# Designing a nanobody against a VapC family toxin

The target is a VapC family toxin of a type II toxin-antitoxin system from Thermoproteota.

Target sequence: MFTVVEYPPSLKYVPEVIYPTKRDYALAIKWQVMLRKRGSPLPAVDLLIAAIAFNRGMELVTLDKHFEAVKQVEPQLRIVNRV

Starting nanobody, numbered sequentially along the chain: QVQLVESGGGLVQAGDSLRLSCAASGRTDDIVMMAWFRQAPGKEREFVAAISWRRDSTYYADSVRGRFTISKDNAKNTVNLRMNSLKSEDTAIYYCAAARLYIRGLFTPEEFYSYWGQGTQVTVSS

Predicted structure:
């Protein structure tokens, strides 16, 4: 039997359904516009997930270095890449 | 760019065990989480189990905790689901899924998984 060891116990009971907000969509669009100007767009779903994490003060787990460009414009985006 | 192929499904009797496998191929070097989901007839697809790719942390839905075991074989790029003490309510199509990113603490929503297999049927007769 295993539990989530990286998270507080209360987080393992978070509802399975996430409803993106209007702010989440707007932020993901803003980031994609910037990334397209740099020639390195990301999948829309990936940016929405990142926007959800950012707007809720949570950490995004990814090895994708394209998010460094996002972090340059949103320094408060927390990325964990030691997975 | 990533292909997931499930295998090991079949028809078994209640109380039996079954082992599912999921082989990942293609550009797998940025996968951070692998999971199993299932969809019973007339129901929405639901989370079953997940394993973090680099830390071997495992996670289970309450309905399968203690009966199912998720594991991985890094050498074969495979994820396995050993299902013990099967019940008729475990009857479903089982899908393997892989995520390139997720929110720490929130990995059960299917929207976080970018790659999906075609599914393998598990049928448990009473």
């Amino acid at each position: 039997m295993f539990t989530v060891v990286e998270y507080p116990p209360s987080l393992k009971y978070v509802p399975e359904v996430i409803y993106p907000t209007k702010r989440d969509y707007a932020l993901a669009i803003k980031w994609q516009v910037m990334l397209r100007k740099r020639g390195s767009p990301l999948p829309a779903v990936d940016l929405l997930i990142a926007a959800i994490a950012f707007n809720r003060g949570m950490e995004l787990v990814t090895l994708d270095k394209h998010f460094e460009a996002v972090k340059q414009v949103e320094p408060q985006l927390r990325i964990v890449n030691r997975v | 760019q990533v292909q997931l192929v499930e295998s090991g499904g079949g028809l078994v009797q209640a109380g039996d065990s079954l082992r599912l496998s999921c082989a990942a191929s293609g550009r797998t070097d940025d996968i951070v989480m692998m999971a199993w989901f299932r969809q019973a007839p007339g129901k929405e697809r639901e989370f079953v189990a997940a394993i973090s790719w680099r830390r071997d942390s495992t996670y289970y839905a309450d309905s399968v905790r203690g009966r199912f075991t998720i594991s991985k074989d890094n050498a074969k790029n495979t994820v396995n689901l050993r299902m013990n003490s099967l019940k008729s309510e475990d009857t479903a199509i089982y899908y393997c899924a892989a995520a390139r990113l997720y929110i720490r603490g929130l990995f059960t929503p299917e929207e976080f998984y970018s790659y999906w297999g075609q599914g393998t049927q598990v049928t448990v007769s009473s």

Every structure and binding outcome described here is a computational prediction, and none comes from an experiment.

## The CDR3 loop

What happens when the nanobody's leucine 101 is changed to lysine? Predicted binding is much weaker, so leucine stays. Leu101 sits in a largely hydrophobic pocket formed by the target's Asp46, Ile49, Leu60 and Phe67. Lysine forms a salt bridge with Asp46 but gives up Leu60, and the binder's Arg100 loses its own bridge to Asp46. The substitution seems to trade one ion pair for another while putting charge into oily surroundings.

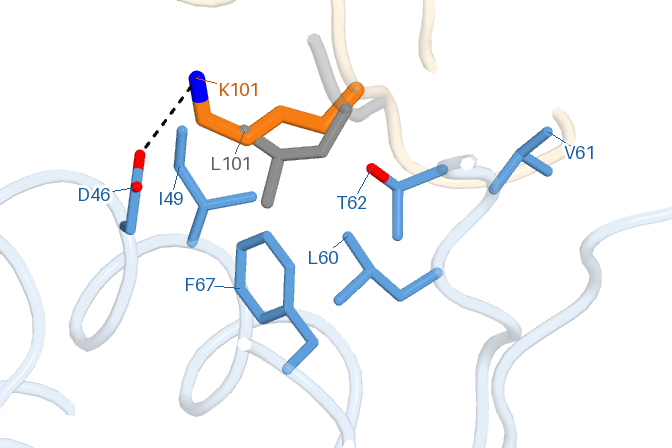
Leucine 101 to lysine near target Asp46, Ile49, Leu60 and Phe67, with the old side chain gray, the new one orange and target residues blue. The close-ups each come from a single predicted structure, whose polar contacts are dashed; the text goes by what most predictions agree on, which may be fewer bonds.

How does phenylalanine 107 to tyrosine fare? It is predicted to strengthen binding and enters the parent sequence, the best design so far. The phenylalanine only grazes target Tyr7, and the tyrosine has no steady target contact, so local contacts do not explain the gain. The effect may be indirect: binder Ser52 now hydrogen bonds to the backbone of target Val83, and binder Arg104 exchanges packing on target Val80 for Val61 and Val83.

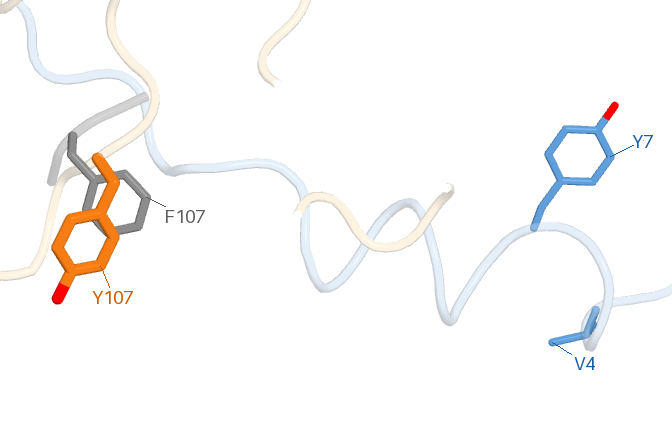
Phenylalanine 107 to tyrosine, shown with target Val4 and Tyr7.

What about leucine 101 to asparagine? This is predicted to weaken binding greatly, and the parent sequence stands. Asparagine hydrogen bonds to target Asp46 and Thr62 but leaves Leu60. The nanobody shifts, breaking its Arg100 salt bridge to Asp46 and the hydrogen bonds from its Ser52 and Arg55 to target Val83. An amide close to leucine in size is apparently a poor replacement for its hydrocarbon surface.

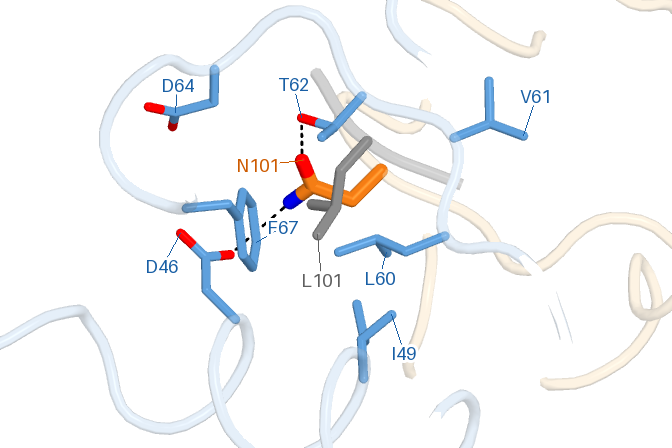
Leucine 101 to asparagine among target Asp46, Ile49, Leu60, Thr62 and Phe67.

What follows from changing arginine 104 to tryptophan? Predicted binding is weaker, and arginine is retained. Tryptophan preserves the backbone hydrogen bond to target Glu59 and the packing on Glu59 and Val61, but loses the Glu59 salt bridge and the contact with Val83. The binder also moves, and its Ser52 and Arg55 lose their hydrogen bonds to Val83. The bulky, rigid ring may be hard to accommodate, and this round cannot separate that from the loss of charge.

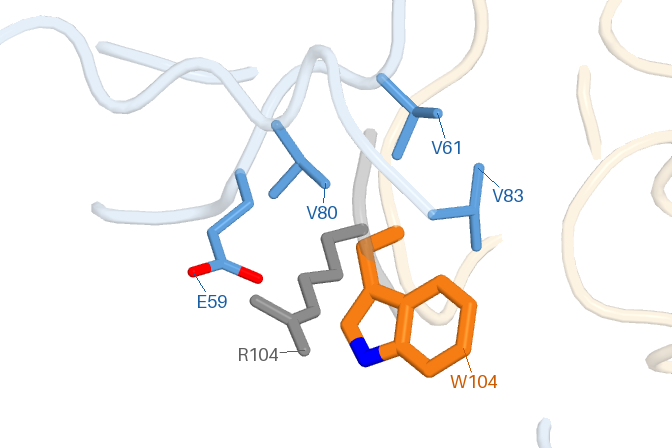
Arginine 104 to tryptophan beside target Glu59, Val61, Val80 and Val83.

What if leucine 101 to alanine comes together with threonine 108 to glycine? The pair is predicted to weaken binding and is set aside. Alanine reaches only Phe67 in the target pocket, and the binder's Ser52, Arg55 and Arg104 lose contacts with target Val83. Position 108 goes from brushing target Pro15 to brushing Glu16. The underfilled pocket is the likelier cause, although the substitutions are not tested separately.

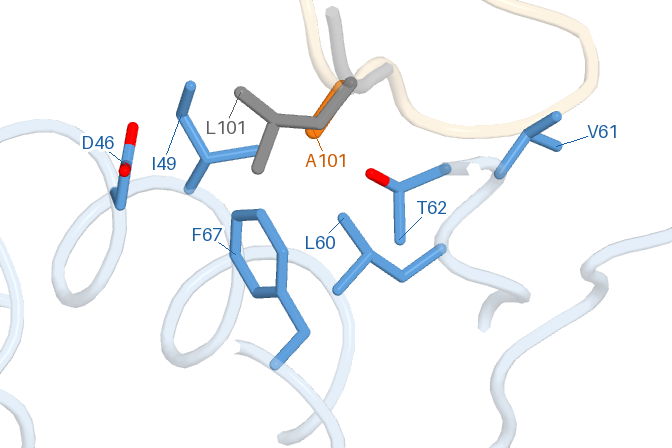
Leucine 101 to alanine, with target Asp46, Ile49, Leu60, Thr62 and Phe67.

## CDR1 alongside CDR3

Does anything come of aspartate 30 to tyrosine with threonine 108 to lysine? Predicted binding is about the same, so neither is adopted. Either residue at position 30, in CDR1, makes only glancing contact with target Leu63. Lys108 packs on target Val14, while the binder's Ser52 and Arg104 lose their contacts with target Val83. These small gains and losses may cancel.

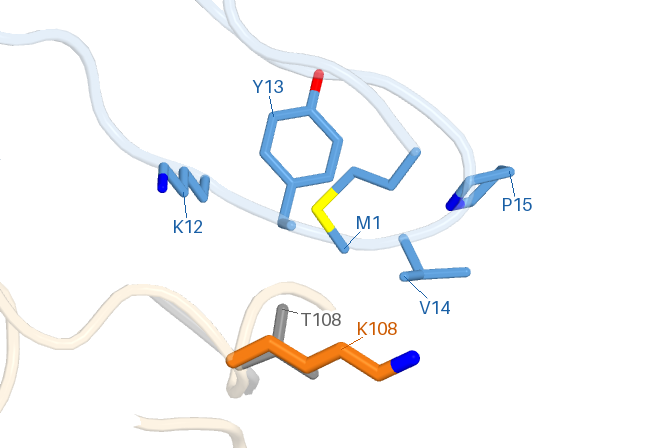
Threonine 108 to lysine near target Tyr13, Val14 and Pro15.

And valine 32 to histidine with leucine 101 to valine? Predicted binding falls sharply, and both are discarded. Val32 packs on target Val61, Thr62 and Leu63, whereas histidine replaces the Leu63 packing with a hydrogen bond to its backbone. Val101 stays on target Ile49, Leu60, Thr62 and Phe67 but no longer reaches Asp46. Binder Phe112 gains target Val45, yet Ser52 and Arg55 lose their hydrogen bonds to target Val83. A shorter side chain in the pocket, a larger polar one at 32, or both could be responsible.

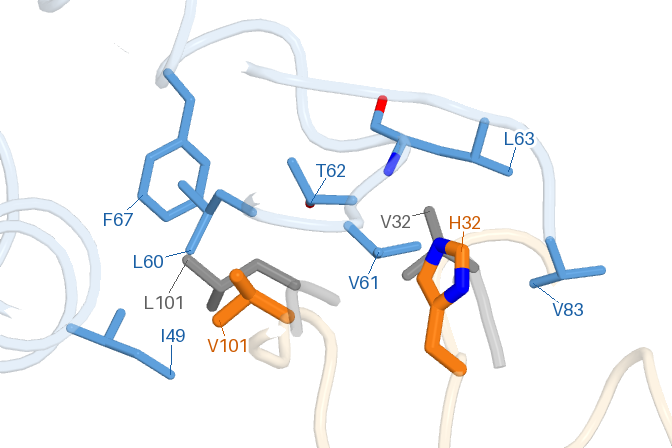
Leucine 101 to valine and valine 32 to histidine, with target Ile49, Leu60, Val61, Thr62, Leu63 and Phe67.

## CDR2 and CDR3 around the pocket

What is the effect of arginine 54 to serine with threonine 108 to glycine? Predicted binding is stronger, and both join the parent sequence. In CDR2, Arg54 packs on target Leu63 and Val83, while serine only skims Arg82 and Val83. Gly108 forms a backbone hydrogen bond with target Glu16, perhaps because glycine allows backbone angles that threonine resists. That bond is a plausible source of the gain, but neither substitution can take sole credit.

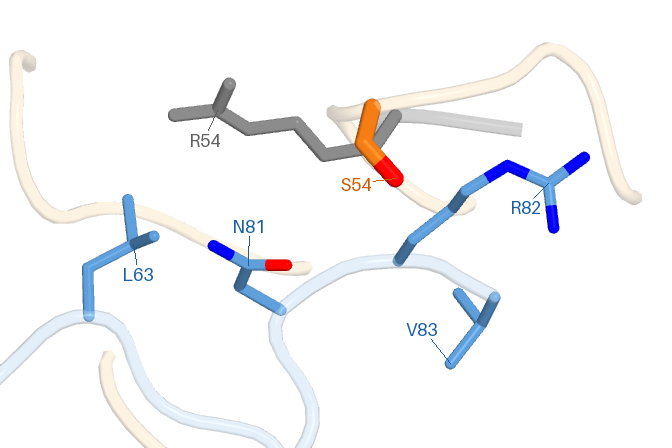
Arginine 54 to serine near target Leu63, Arg82 and Val83.

Suppose the next round changes serine 54 to arginine and glutamate 111 to glutamine? Predicted binding hardly moves, and the parent sequence is kept. Arg54 packs on target Arg82, and position 111 swaps packing on target Phe2 for a hydrogen bond to the backbone of Ile18. Binder Arg104 slips off target Val83. Since arginine returns at no net cost, Gly108 may have mattered more in the previous round, though Gln111 could be masking a penalty.

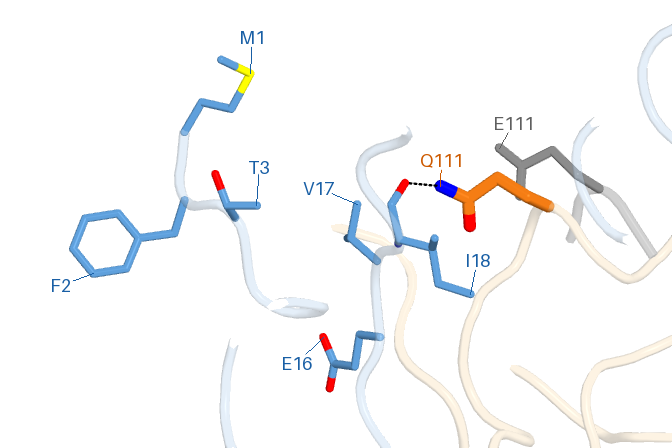
Glutamate 111 to glutamine, shown with target Phe2, Glu16, Val17 and Ile18.

Where do tyrosine 102 to leucine and glycine 108 to tyrosine lead? Together they are predicted to weaken binding, so neither is carried forward. Leu102 keeps both the backbone hydrogen bond and the packing with target Val61. Tyr108 loses the bond to target Glu16 and finds no lasting partner, and the nanobody repositions, bringing its Met33 onto target Val83. The contacts point toward position 108, without ruling out a cost from losing the ring at 102.

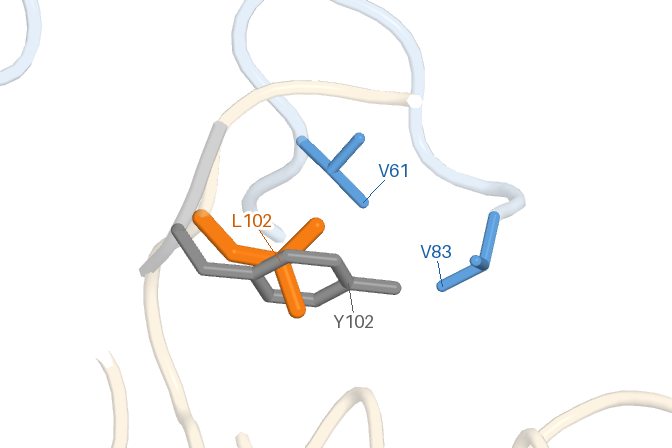
Tyrosine 102 to leucine beside target Val61 and Val83.

How does leucine 101 to lysine behave in the current parent sequence? Once more, predicted binding is far weaker and leucine remains. Lysine pairs with target Asp46 as binder Arg100 loses that partner, and it drops target Leu60 and Thr62. This time the binder shifts too, and its Arg104 loses packing on target Glu59 and Val83. The repeat suggests that the pocket itself disfavors lysine.

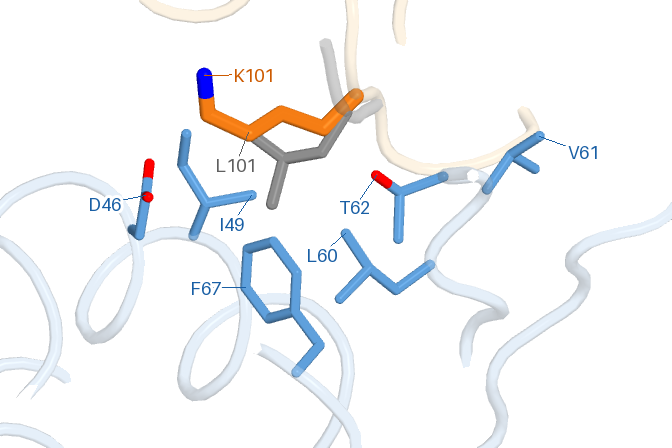
Leucine 101 to lysine among target Asp46, Ile49, Leu60, Thr62 and Phe67.

What does arginine 55 to valine do? It leaves predicted binding essentially unchanged and is not taken up. Both side chains pack on Val83, at the end of the target chain. This CDR2 contact seems to need only some hydrocarbon surface, which either valine or the stem of arginine can supply.

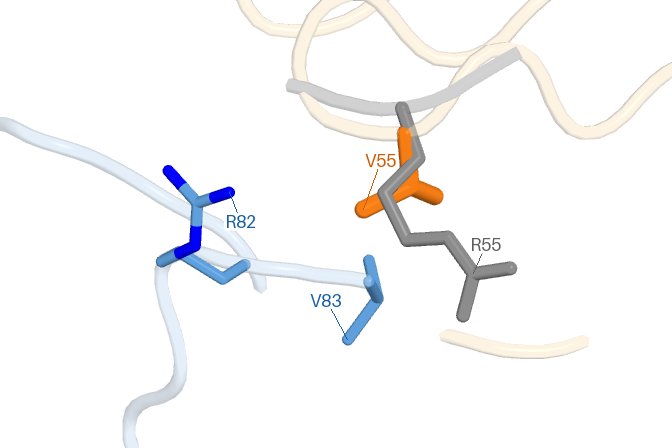
Arginine 55 to valine next to target Arg82 and Val83.

What about serine 54 to tyrosine with glutamate 111 to isoleucine? The combination is predicted to strengthen binding and becomes the new parent sequence. Tyr54 packs on target Leu63, where serine had only fleeting contact with Arg82 and Val83. Ile111 leaves target Phe2 for Val45, on the helix that also carries Asp46 and Ile49, and binder Arg55 adds packing on target Arg82. Both substitutions plausibly cover hydrophobic target surface, but their shares of the gain are unknown.

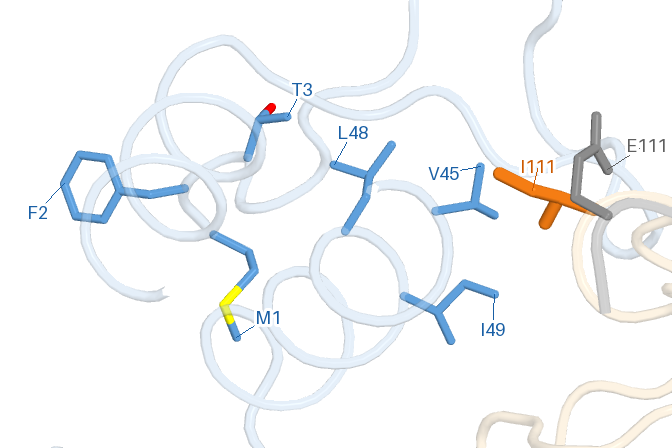
Glutamate 111 to isoleucine near target Phe2, Val45, Leu48 and Ile49.

## The pocket and the adjoining target loop

How does the design respond to leucine 101 to isoleucine? Predicted binding holds level, and the parent sequence keeps leucine. Isoleucine retains target Asp46, Ile49, Leu60 and Phe67 and adds Thr62, while binder Val32 leaves Thr62 and binder Arg55 leaves target Arg82. An aliphatic side chain of the same volume appears to fill the pocket equally well.

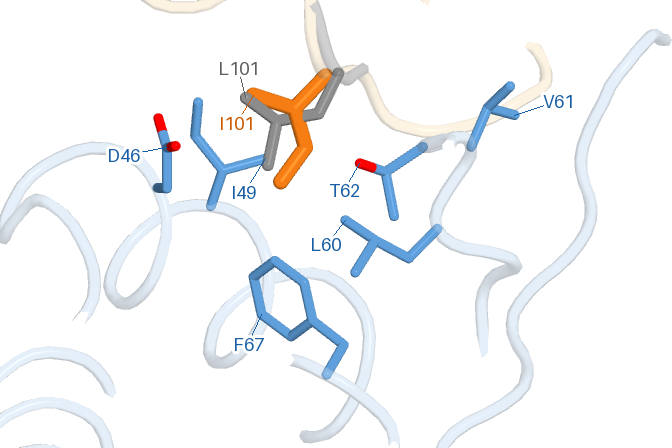
Leucine 101 to isoleucine, with target Asp46, Ile49, Leu60, Thr62 and Phe67.

And leucine 101 to phenylalanine with glycine 108 to threonine? Much weaker binding is predicted, and the pair is dropped. Phe101 gains target Thr62 but loses Leu60, while Thr108 still hydrogen bonds to the backbone of target Glu16. The nanobody moves: its Arg100 gains a salt bridge with target Asp64, but its Asp30 comes close to that same negative charge. Its Val32, Ser52 and Arg55 also lose contacts. The ring may be too large for the pocket, though the threonine could contribute.

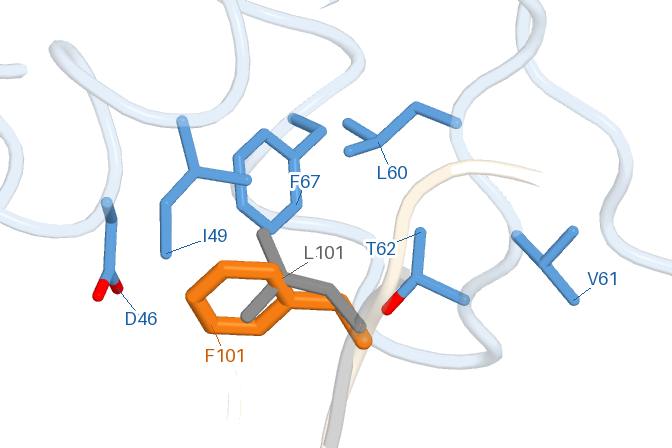
Leucine 101 to phenylalanine among target Asp46, Ile49, Leu60, Thr62 and Phe67.

What comes of leucine 101 to proline? It is predicted to weaken binding severely, leaving the parent sequence as it was. Proline touches target Ile49 and Phe67 but not Asp46 or Leu60. The binder again shifts, placing both its Arg100 and its Asp30 near target Asp64, while its Ser52 and Arg104 lose target Val83 and Arg104 also loses Val61. Proline probably underfills the pocket and constrains the backbone beside Tyr102, which hydrogen bonds to the target.

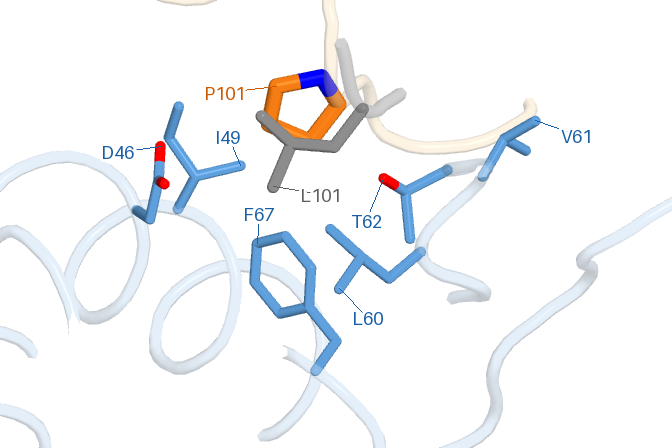
Leucine 101 to proline, shown with target Asp46, Ile49, Leu60, Val61 and Phe67.

What happens with tyrosine 54 to phenylalanine and arginine 104 to leucine? Predicted binding is much the same, and neither is kept. Phe54 still packs on target Leu63 and picks up Arg82, which binder Arg55 releases. Leu104 loses target Val83 and the Glu59 salt bridge, but keeps its backbone bond to Glu59 and its packing on Glu59 and Val61. Unless Phe54 compensates, the salt bridge is dispensable, which suggests that tryptophan's earlier cost came more from its bulk.

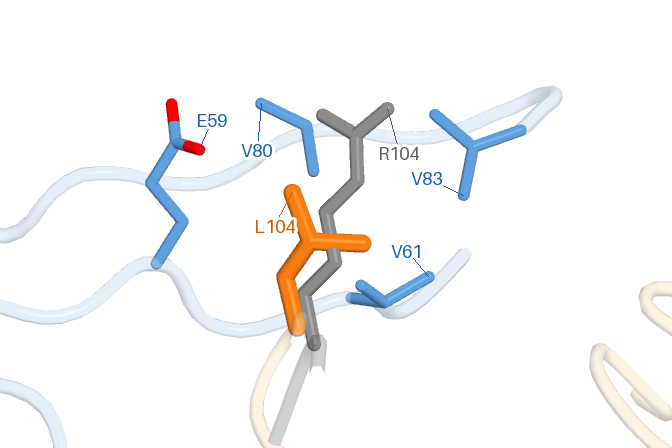
Arginine 104 to leucine beside target Glu59, Val61, Val80 and Val83.

## The resulting interface

The best design overall carries arginine 54 to tyrosine, phenylalanine 107 to tyrosine, threonine 108 to glycine and glutamate 111 to isoleucine. Its predicted binding is much stronger than that of the starting nanobody, and its interface is modelled with confidence.

Final sequence: QVQLVESGGGLVQAGDSLRLSCAASGRTDDIVMMAWFRQAPGKEREFVAAISWYRDSTYYADSVRGRFTISKDNAKNTVNLRMNSLKSEDTAIYYCAAARLYIRGLYGPEIFYSYWGQGTQVTVSS

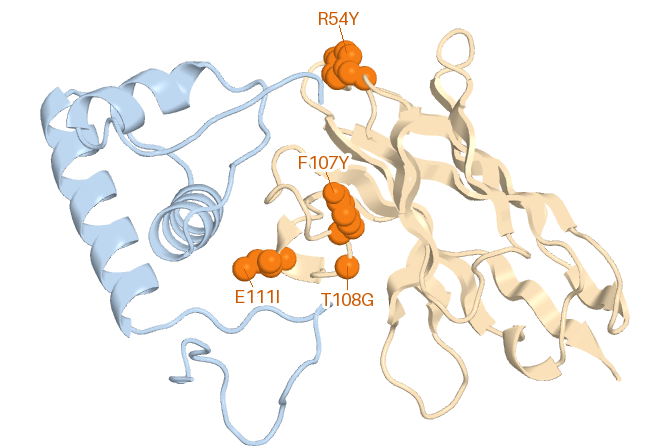
The whole final complex, with the target pale blue, the binder pale orange and side chains that differ from the start as orange spheres.

What does this target want from a binder? The predictions favor leucine or isoleucine at position 101, filling the pocket between target Asp46, Ile49, Leu60 and Phe67. Beside it, binder Arg100 pairs with Asp46, and binder Ile103, never varied, packs on target Ile49, Ile52, Ala53 and Met58. Binder positions 102 and 104 make backbone hydrogen bonds to target Val61 and Glu59, and 104 appears to accept arginine or leucine.

Around this core, the predictions favor tyrosine at 107 and, on the evidence of paired substitutions, an aromatic ring at 54 against target Leu63, glycine at 108 beside target Glu16 and isoleucine at 111 against target Val45. Position 55 tolerates arginine or valine. The predictions disfavor lysine, asparagine and proline at 101, probably smaller or aromatic side chains there as well, and tryptophan at 104. In these models, a new salt bridge or hydrogen bond does not make up for a poorly fitted hydrophobic pocket.